# Editing a minibinder against a polymer-forming cytoskeletal protein

The target is a polymer-forming cytoskeletal protein from Phycisphaerae: MADNATNQEFPTVLGPDASFKGELTFEKGMRLMGKLEGKITTPGRIHVTKEAKMSADVEAGAIIVEGDVQGNLSATDRIELKNSARYEGDLRASKLVVDEGAVFSGHVTVGPDAVKNAPKIPPQDFNKQKAPQNQPNQPQGQK

The starting minibinder is: NYITLAELMRRIERQLEALRRDPNGREIREEYIVVDKDGREWIARIHLEADGRILTLDVFPRPPQ

Structure prediction before any mutation:
Amino acid sequence: MADNATNQEFPTVLGPDASFKGELTFEKGMRLMGKLEGKITTPGRIHVTKEAKMSADVEAGAIIVEGDVQGNLSATDRIELKNSARYEGDLRASKLVVDEGAVFSGHVTVGPDAVKNAPKIPPQDFNKQKAPQNQPNQPQGQK
Amino acid sequence: NYITLAELMRRIERQLEALRRDPNGREIREEYIVVDKDGREWIARIHLEADGRILTLDVFPRPPQ
Repeated sequence: MADNATNQEFPTVLGPDASFKGELTFEKGMRLMGKLEGKITTPGRIHVTKEAKMSADVEAGAIIVEGDVQGNLSATDRIELKNSARYEGDLRASKLVVDEGAVFSGHVTVGPDAVKNAPKIPPQDFNKQKAPQNQPNQPQGQK
Repeated sequence: NYITLAELMRRIERQLEALRRDPNGREIREEYIVVDKDGREWIARIHLEADGRILTLDVFPRPPQ
């Protein structure tokens, strides 16, 4: 049973038999019941239902997870991991709500500036990862 | 002792609130064993910055004993 307020909050719907690969944008909200791979950018909300599988990098206002999610999640307001959620990846939000039963593995940063101050990922190690002479050459001779 | 992830998050929120109220608070680094609903064990490492504004949390499988 869904009320009218729920429909007004998630006008974009990918149903349980849908499979999408790509980049998706929308303004208000999306309910994902099927499979999605790629990238999502929205100022609004995403509801990943129990049946859904999402493998995506997400920037959103809020993310509510009940299904399986992999990828980098960034929410300016909050992320909720509901009782059936299984999440793996990097998660950034101003607030994180975790219900009993949720399963998470990975890295989390939470706080009022966690999303605005995207970390300076050490993109290259500073040890100058040149093609080092460490690659195993087959020196041994043909002896 | 073992804890669920949800209970750990509630404890973290109380710790962050205490840090925000204490001008002499110091950062907190702690490690917990978290048990999920399937009985799997995880290591959760937390870092709470001294001003109580940032939580960093890493969760990974507990190595076999």

All structures and outcomes here are a model's predictions, and none has been checked by experiment.

1. What do T56S and D58E do together in the binder's third strand? T56 only grazes target H107 and V108, while D58 rests against H107 and hydrogen-bonds to it. Computed binding goes down sharply, so the start remains the best design so far. S56 brushes target V108 and T109, and E58 touches H107 without the bond, perhaps because it is too long. Binder T4 also loses its bond to target E100.

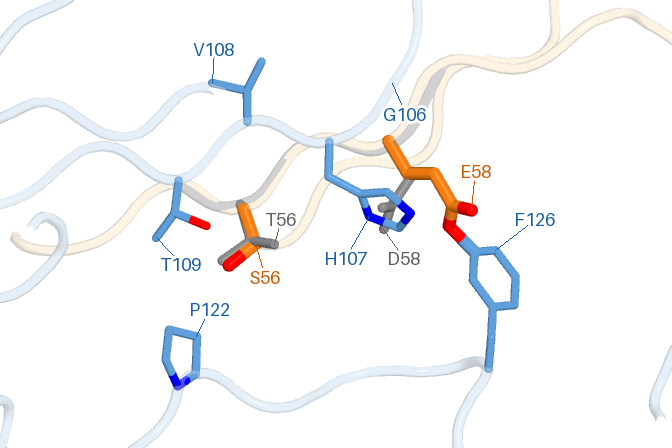
D58E and T56S near target H107, V108 and T109, with old side chains gray, new ones orange and target residues blue. Throughout, dashed lines are the polar contacts of just the one model drawn; the text goes by what most predictions agree on, which may be fewer bonds.

2. How does V59F fare in the same strand? V59 sits against target F104 and S105 and makes a backbone hydrogen bond with G106. The mutant is predicted to bind far worse, and the model cannot place it reliably. A phenyl ring may be too bulky where the two backbones meet.

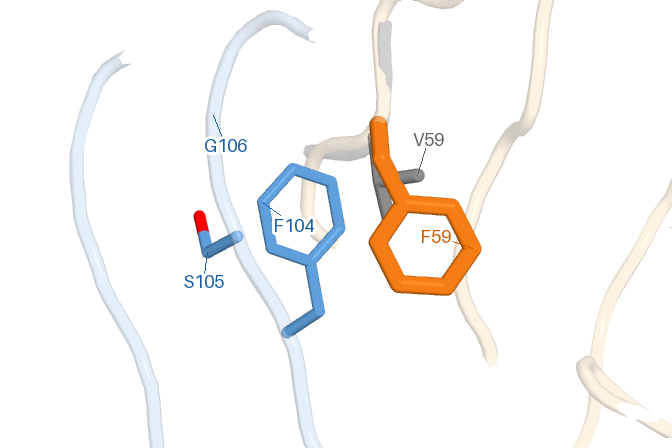
V59F beside target F104, S105 and G106.

3. What about two loop edits, T4S and I54G? T4 hydrogen-bonds to target E100, and I54 leans on target G111. The pair is inferior by the score. S4 keeps the bond, while G54 hardly reaches target V110. Glycine's missing side chain and extra flexibility are plausible causes, though neither edit is tested alone.

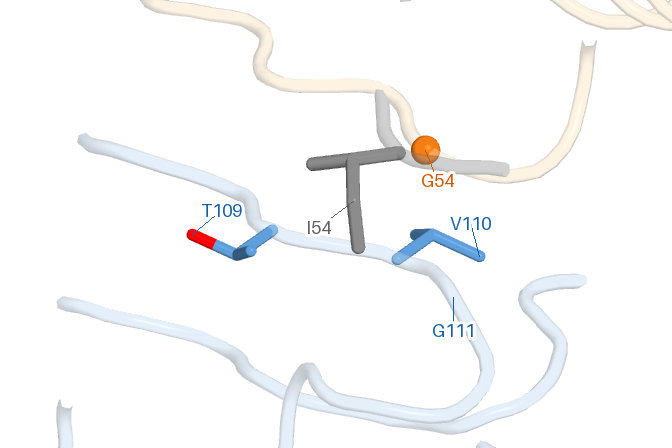
I54G near target T109, V110 and G111.

4. Does R53V matter, at a loop position that lies against target P112? By the model, this mutant is much less likely to bind, and it has no dependable placement. Arginine's long chain can lie along a proline ring, which a short, branched valine may not reach.

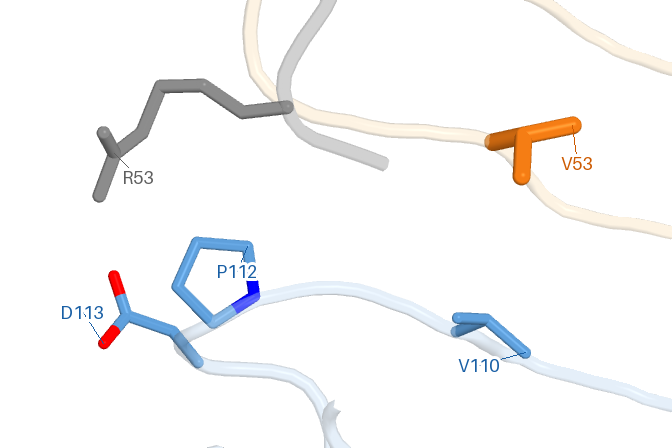
R53V, overlaid on the earlier pose, near target V110, P112 and D113.

5. What follows from M9I in the first helix, where methionine contacts target L96 and V98? Computed binding goes down. I9 reaches only V98, although binder I54 gains contacts with target D113 and A114. Isoleucine is also hydrophobic, but its shorter, branched shape probably covers this patch less well.

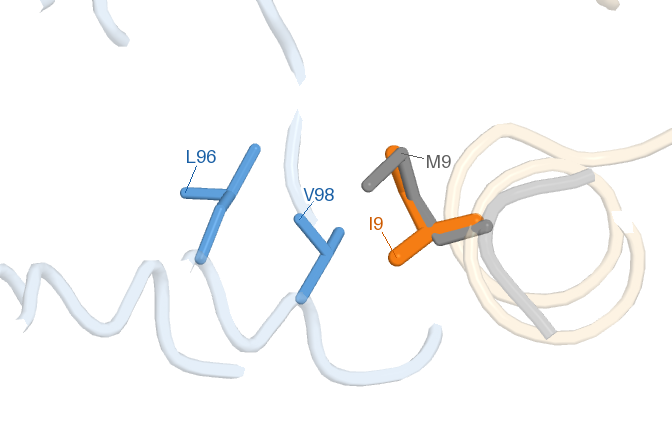
M9I facing target L96 and V98.

6. How does the third strand respond to L57K? L57 lies against target V108, and their backbones are hydrogen-bonded. This mutant is far inferior by the score, and its position on the target is uncertain. The likely cost is putting a charge against a nonpolar surface.

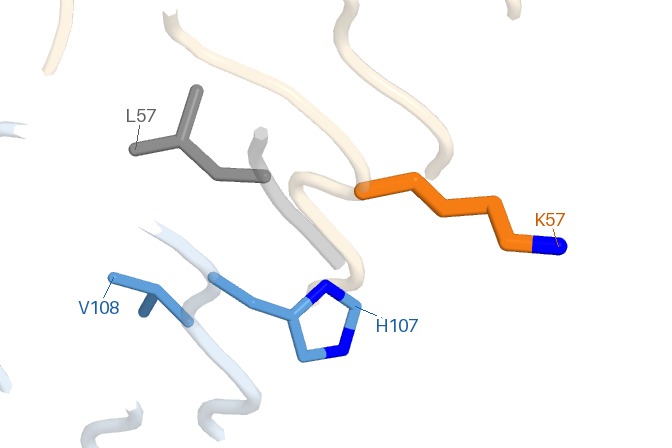
L57K, overlaid on the earlier pose, beside target H107 and V108.

7. What if M9Q puts an amide where methionine meets target L96 and V98? Predicted binding is much worse, with no trustworthy bound structure. Glutamine has about methionine's length but is polar, which suggests that this patch needs hydrophobic character as well as reach.

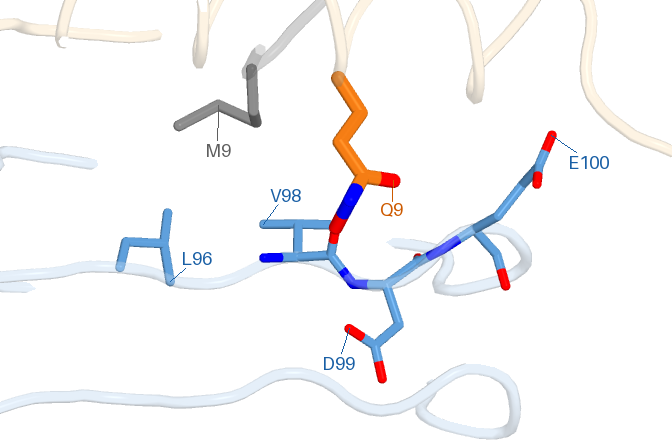
M9Q near target L96, V98, D99 and E100.

8. What comes of pairing D36L in the first strand with L57I in the third? D36 touches target V103, and L57 meets target V108 through both packing and a backbone bond. Computed binding falls steeply. With no reliable pose and two edits at once, the contacts cannot say which is responsible.

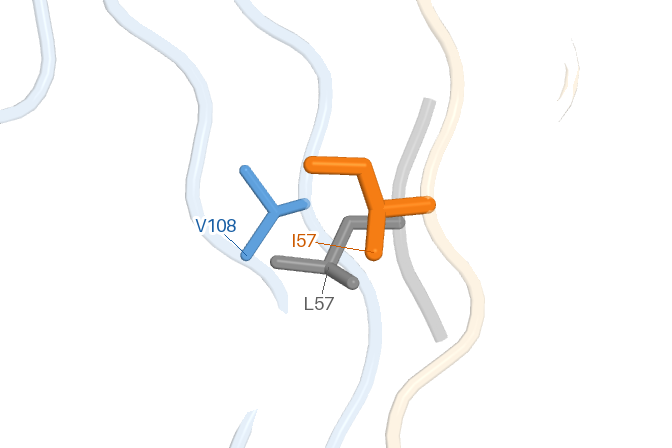
L57I, overlaid on the earlier pose, next to target V108.

9. What do L5M in the first helix and I54E in a loop bring? L5 contacts target V98 and F104, and I54 contacts target G111. The mutant is predicted to bind better and becomes the best design so far, so both edits carry forward. M5 keeps leucine's partners, E54 now lies against target T109, and as the binder shifts, its A6 leaves target V98. Flexible methionine may settle more easily, or glutamate may suit polar T109, but their effects cannot be separated.

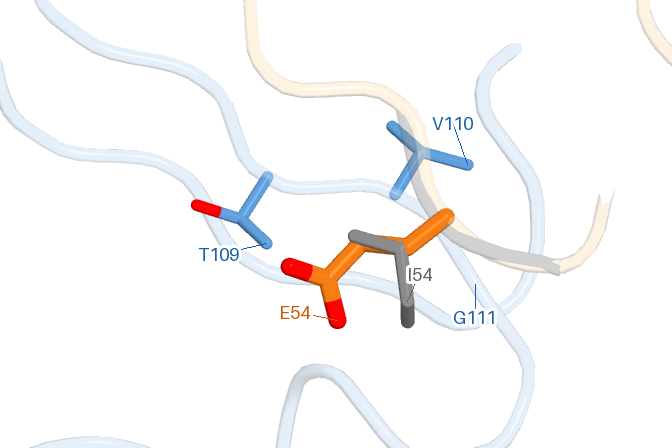
I54E near target T109, V110 and G111.

10. How do E54K and D58M compare with that design? E54 touches target T109, while D58 contacts and hydrogen-bonds to target H107. The model finds this mutant far less likely to bind. The binder moves, and both new residues keep those neighbours, but M58 makes no hydrogen bond. That loss, the charge reversal at 54, or both could be the cause.

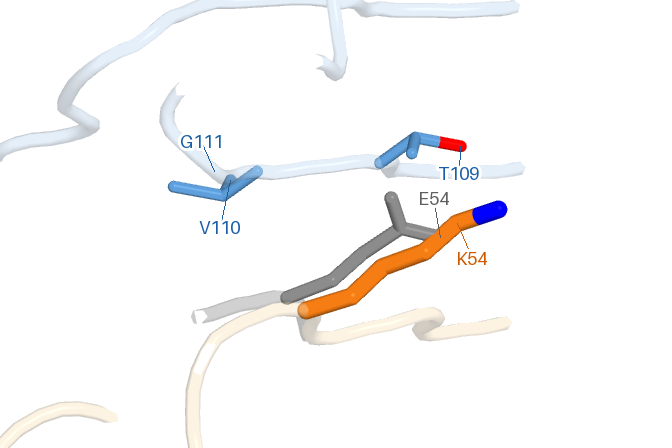
E54K alongside target T109, V110 and G111.

11. Does R62Q register, given that this loop arginine has no lasting contact with the target? Computed binding goes down. Q62 has no lasting contact either, so the interface offers no direct explanation.

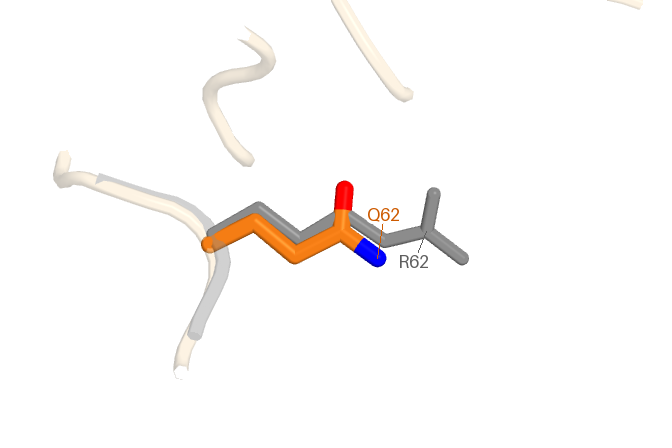
R62Q, with no target residue close enough to draw.

12. What about R62S, a smaller substitute for the same arginine away from the interface? It is inferior by the score. S62 also stays clear of the target, but the binder shifts and its K37 loses a hydrogen bond to the backbone of target G101. Both edits at 62 remove a positive charge, so an indirect electrostatic or structural role is possible.

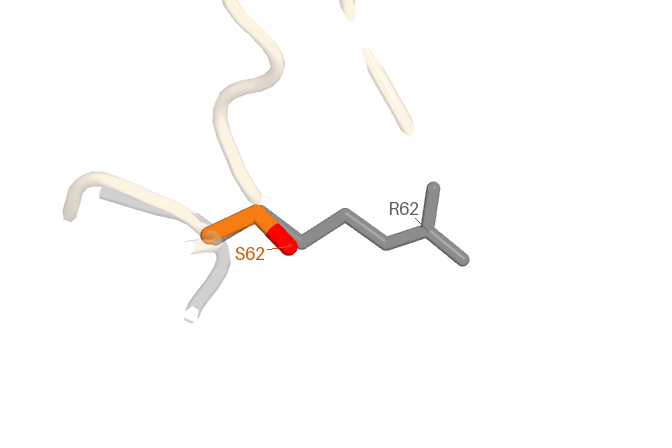
R62S, with no target residue within drawing range.

13. How does M9Y play out at the helix's contact with target L96 and V98? The mutant is predicted to bind far worse. Y9 touches both and even hydrogen-bonds to the L96 backbone. However, the binder is displaced: its M5 leaves V98, and its K37 loses bonds to the backbones of target N83 and G101. The large ring seems to fit at the expense of other contacts.

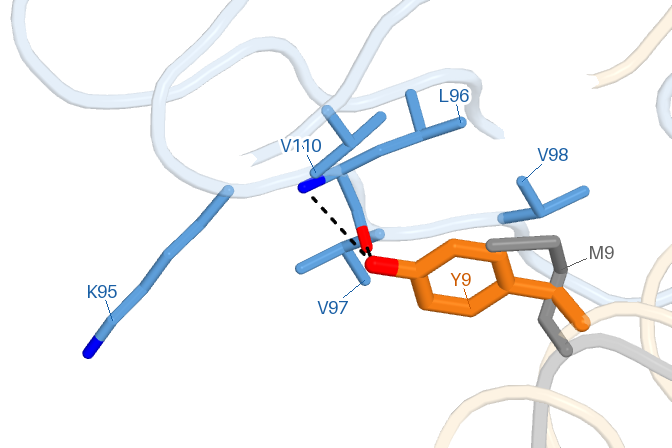
M9Y among target K95, L96, V97, V98 and V110.

14. What happens when E54Q is combined with V59S? E54 meets target T109, while V59 rests on target F104 and S105 and pairs with the G106 backbone. Computed binding drops a long way. In an altered pose, Q54 still touches T109, and S59 keeps F104 and G106 while adding hydrogen bonds to F104 and S105. These may not repay the loss of valine's nonpolar packing, though E54Q could contribute too.

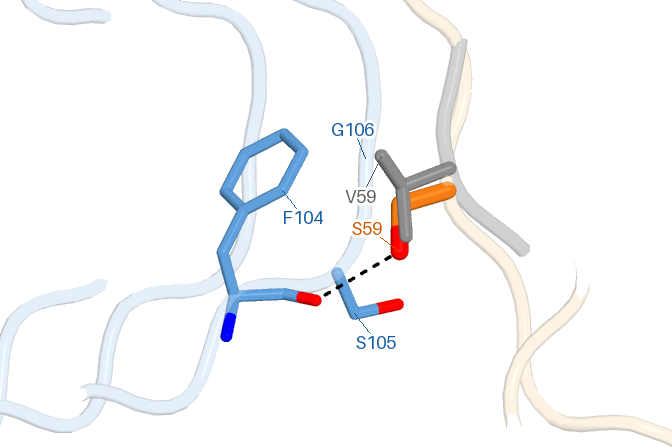
V59S beside target F104, S105 and G106.

15. Does I12A make a difference, at a first-helix position with no regular target contact? The mutant is superior by the score, and I12A joins L5M and I54E in the best design so far. A12 makes no regular contact either, but the binder repositions and its T56 comes to rest on target T109. A smaller side chain may change how the helix sits against the binder's own strands.

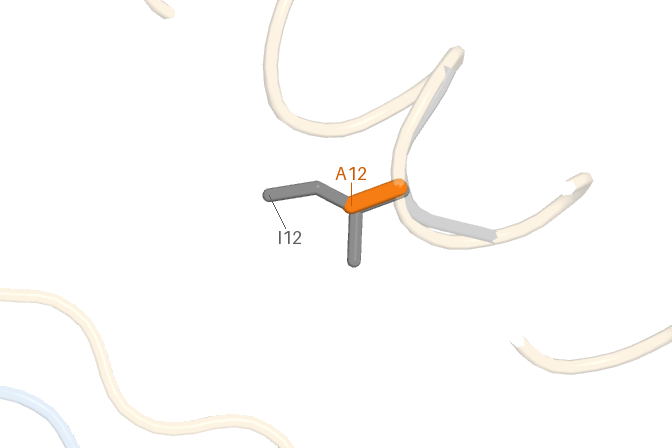
I12A, with no target residue near enough to show.

16. What does W42Y do in the second strand, where tryptophan lies against target S105? Computed binding is essentially unchanged, and W42 stays. Y42 makes the same contact, so either aromatic ring appears adequate.

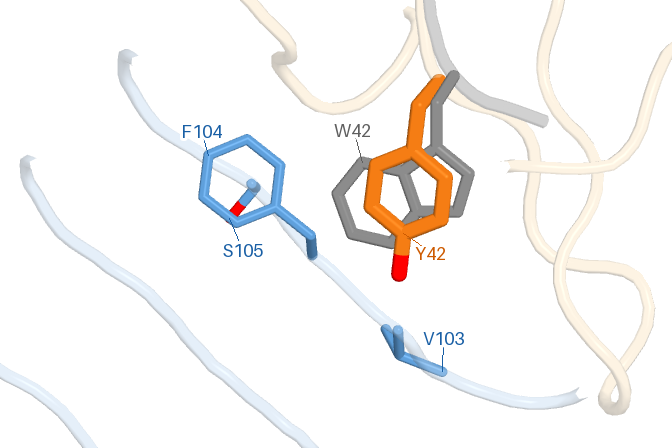
W42Y near target V103, F104 and S105.

17. How does L57Y affect the spot where leucine touches target V108 and bonds to its backbone? By the model, the mutant is less likely to bind. Y57 preserves both interactions and binder M9 gains target F104, but binder M5 and L55 lose their packing against target V98 and V110, respectively. The bigger ring probably disturbs the surrounding fit.

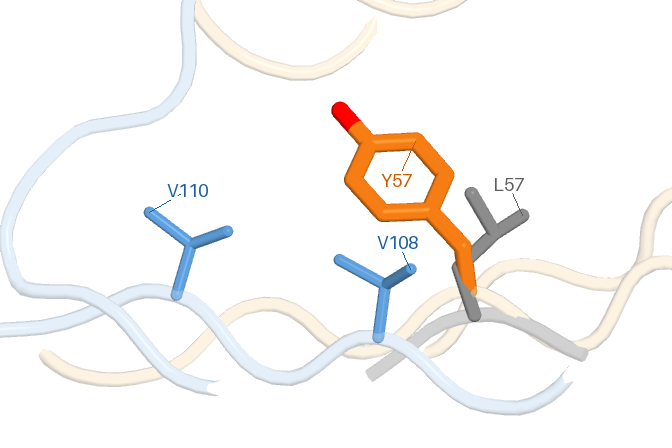
L57Y next to target V108 and V110.

18. What is the effect of K37H with D58P? Loop residue K37 hydrogen-bonds to the backbone of target N83 and touches G101, while D58 bonds to target H107. Predicted binding is far worse, and no clear pose emerges. Proline lacks a backbone NH and tends to distort strands, making it a natural suspect, but histidine may also lack lysine's reach.

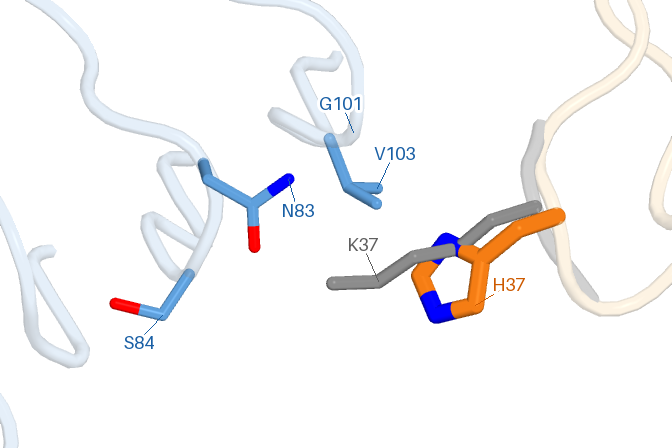
K37H, overlaid on the earlier pose, near target N83, S84, G101 and V103.

19. Does E13D change anything in the first helix, where glutamate just skims target K95? The two designs are about level by the score, and E13 is retained. D13 has no persistent target contact, suggesting that the glancing touch adds little.

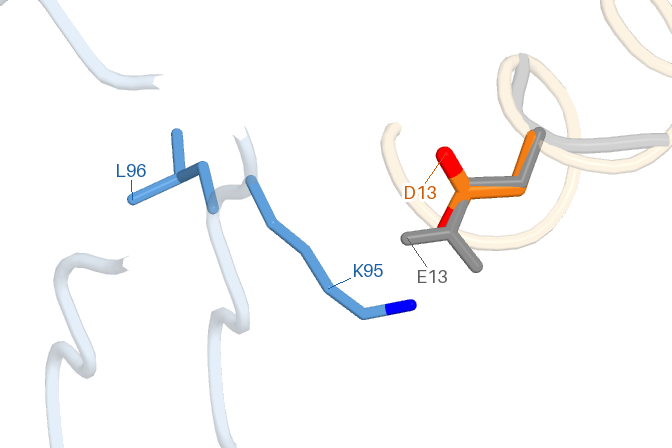
E13D near target K95 and L96.

The best design overall carries L5M, I12A and I54E, has a confidently modelled interface, and is predicted to bind far better than the start: NYITMAELMRRAERQLEALRRDPNGREIREEYIVVDKDGREWIARIHLEADGRELTLDVFPRPPQ

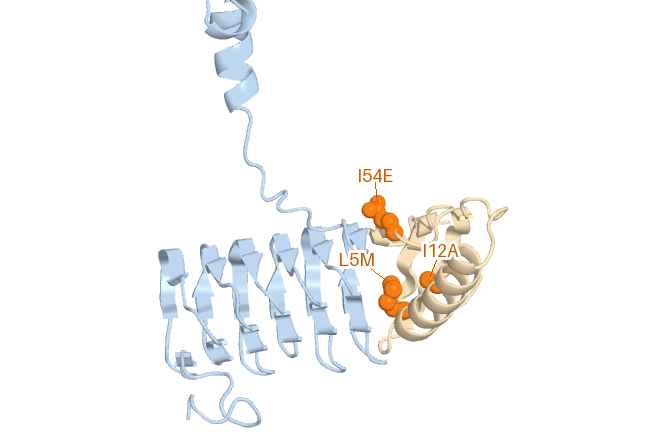
The final complex, with the target pale blue, the binder pale orange and side chains that differ from the start as orange spheres.

What does this target want from a binder? The predictions favor a strand that pairs with the target's backbone, joining binder L55, L57 and V59 to target V110, V108 and G106. Modest nonpolar side chains suit it: leucine at 57 rather than lysine or tyrosine, and valine at 59 rather than phenylalanine. Aspartate at 58 supplies a hydrogen bond to target H107 and looks worth keeping, though it is only ever changed alongside another edit.

On the helix, the predictions favor flexible hydrophobic residues at 5 and 9 over target V98, with methionine at 9 preferred to isoleucine, glutamine and tyrosine. Nearby, binder T4 hydrogen-bonds to target E100 and binder R10 forms a salt bridge with it. In the loops, the favored design keeps long side chains at K37, reaching target N83, and R53, against target P112, while either tryptophan or tyrosine at strand position 42 serves target S105.

Glutamate at 54 is favored in combination with M5. Away from the interface, the model prefers alanine at 12 and arginine at 62. It argues against polar or bulky replacements at the hydrophobic contacts, even in mutants that gain hydrogen bonds there.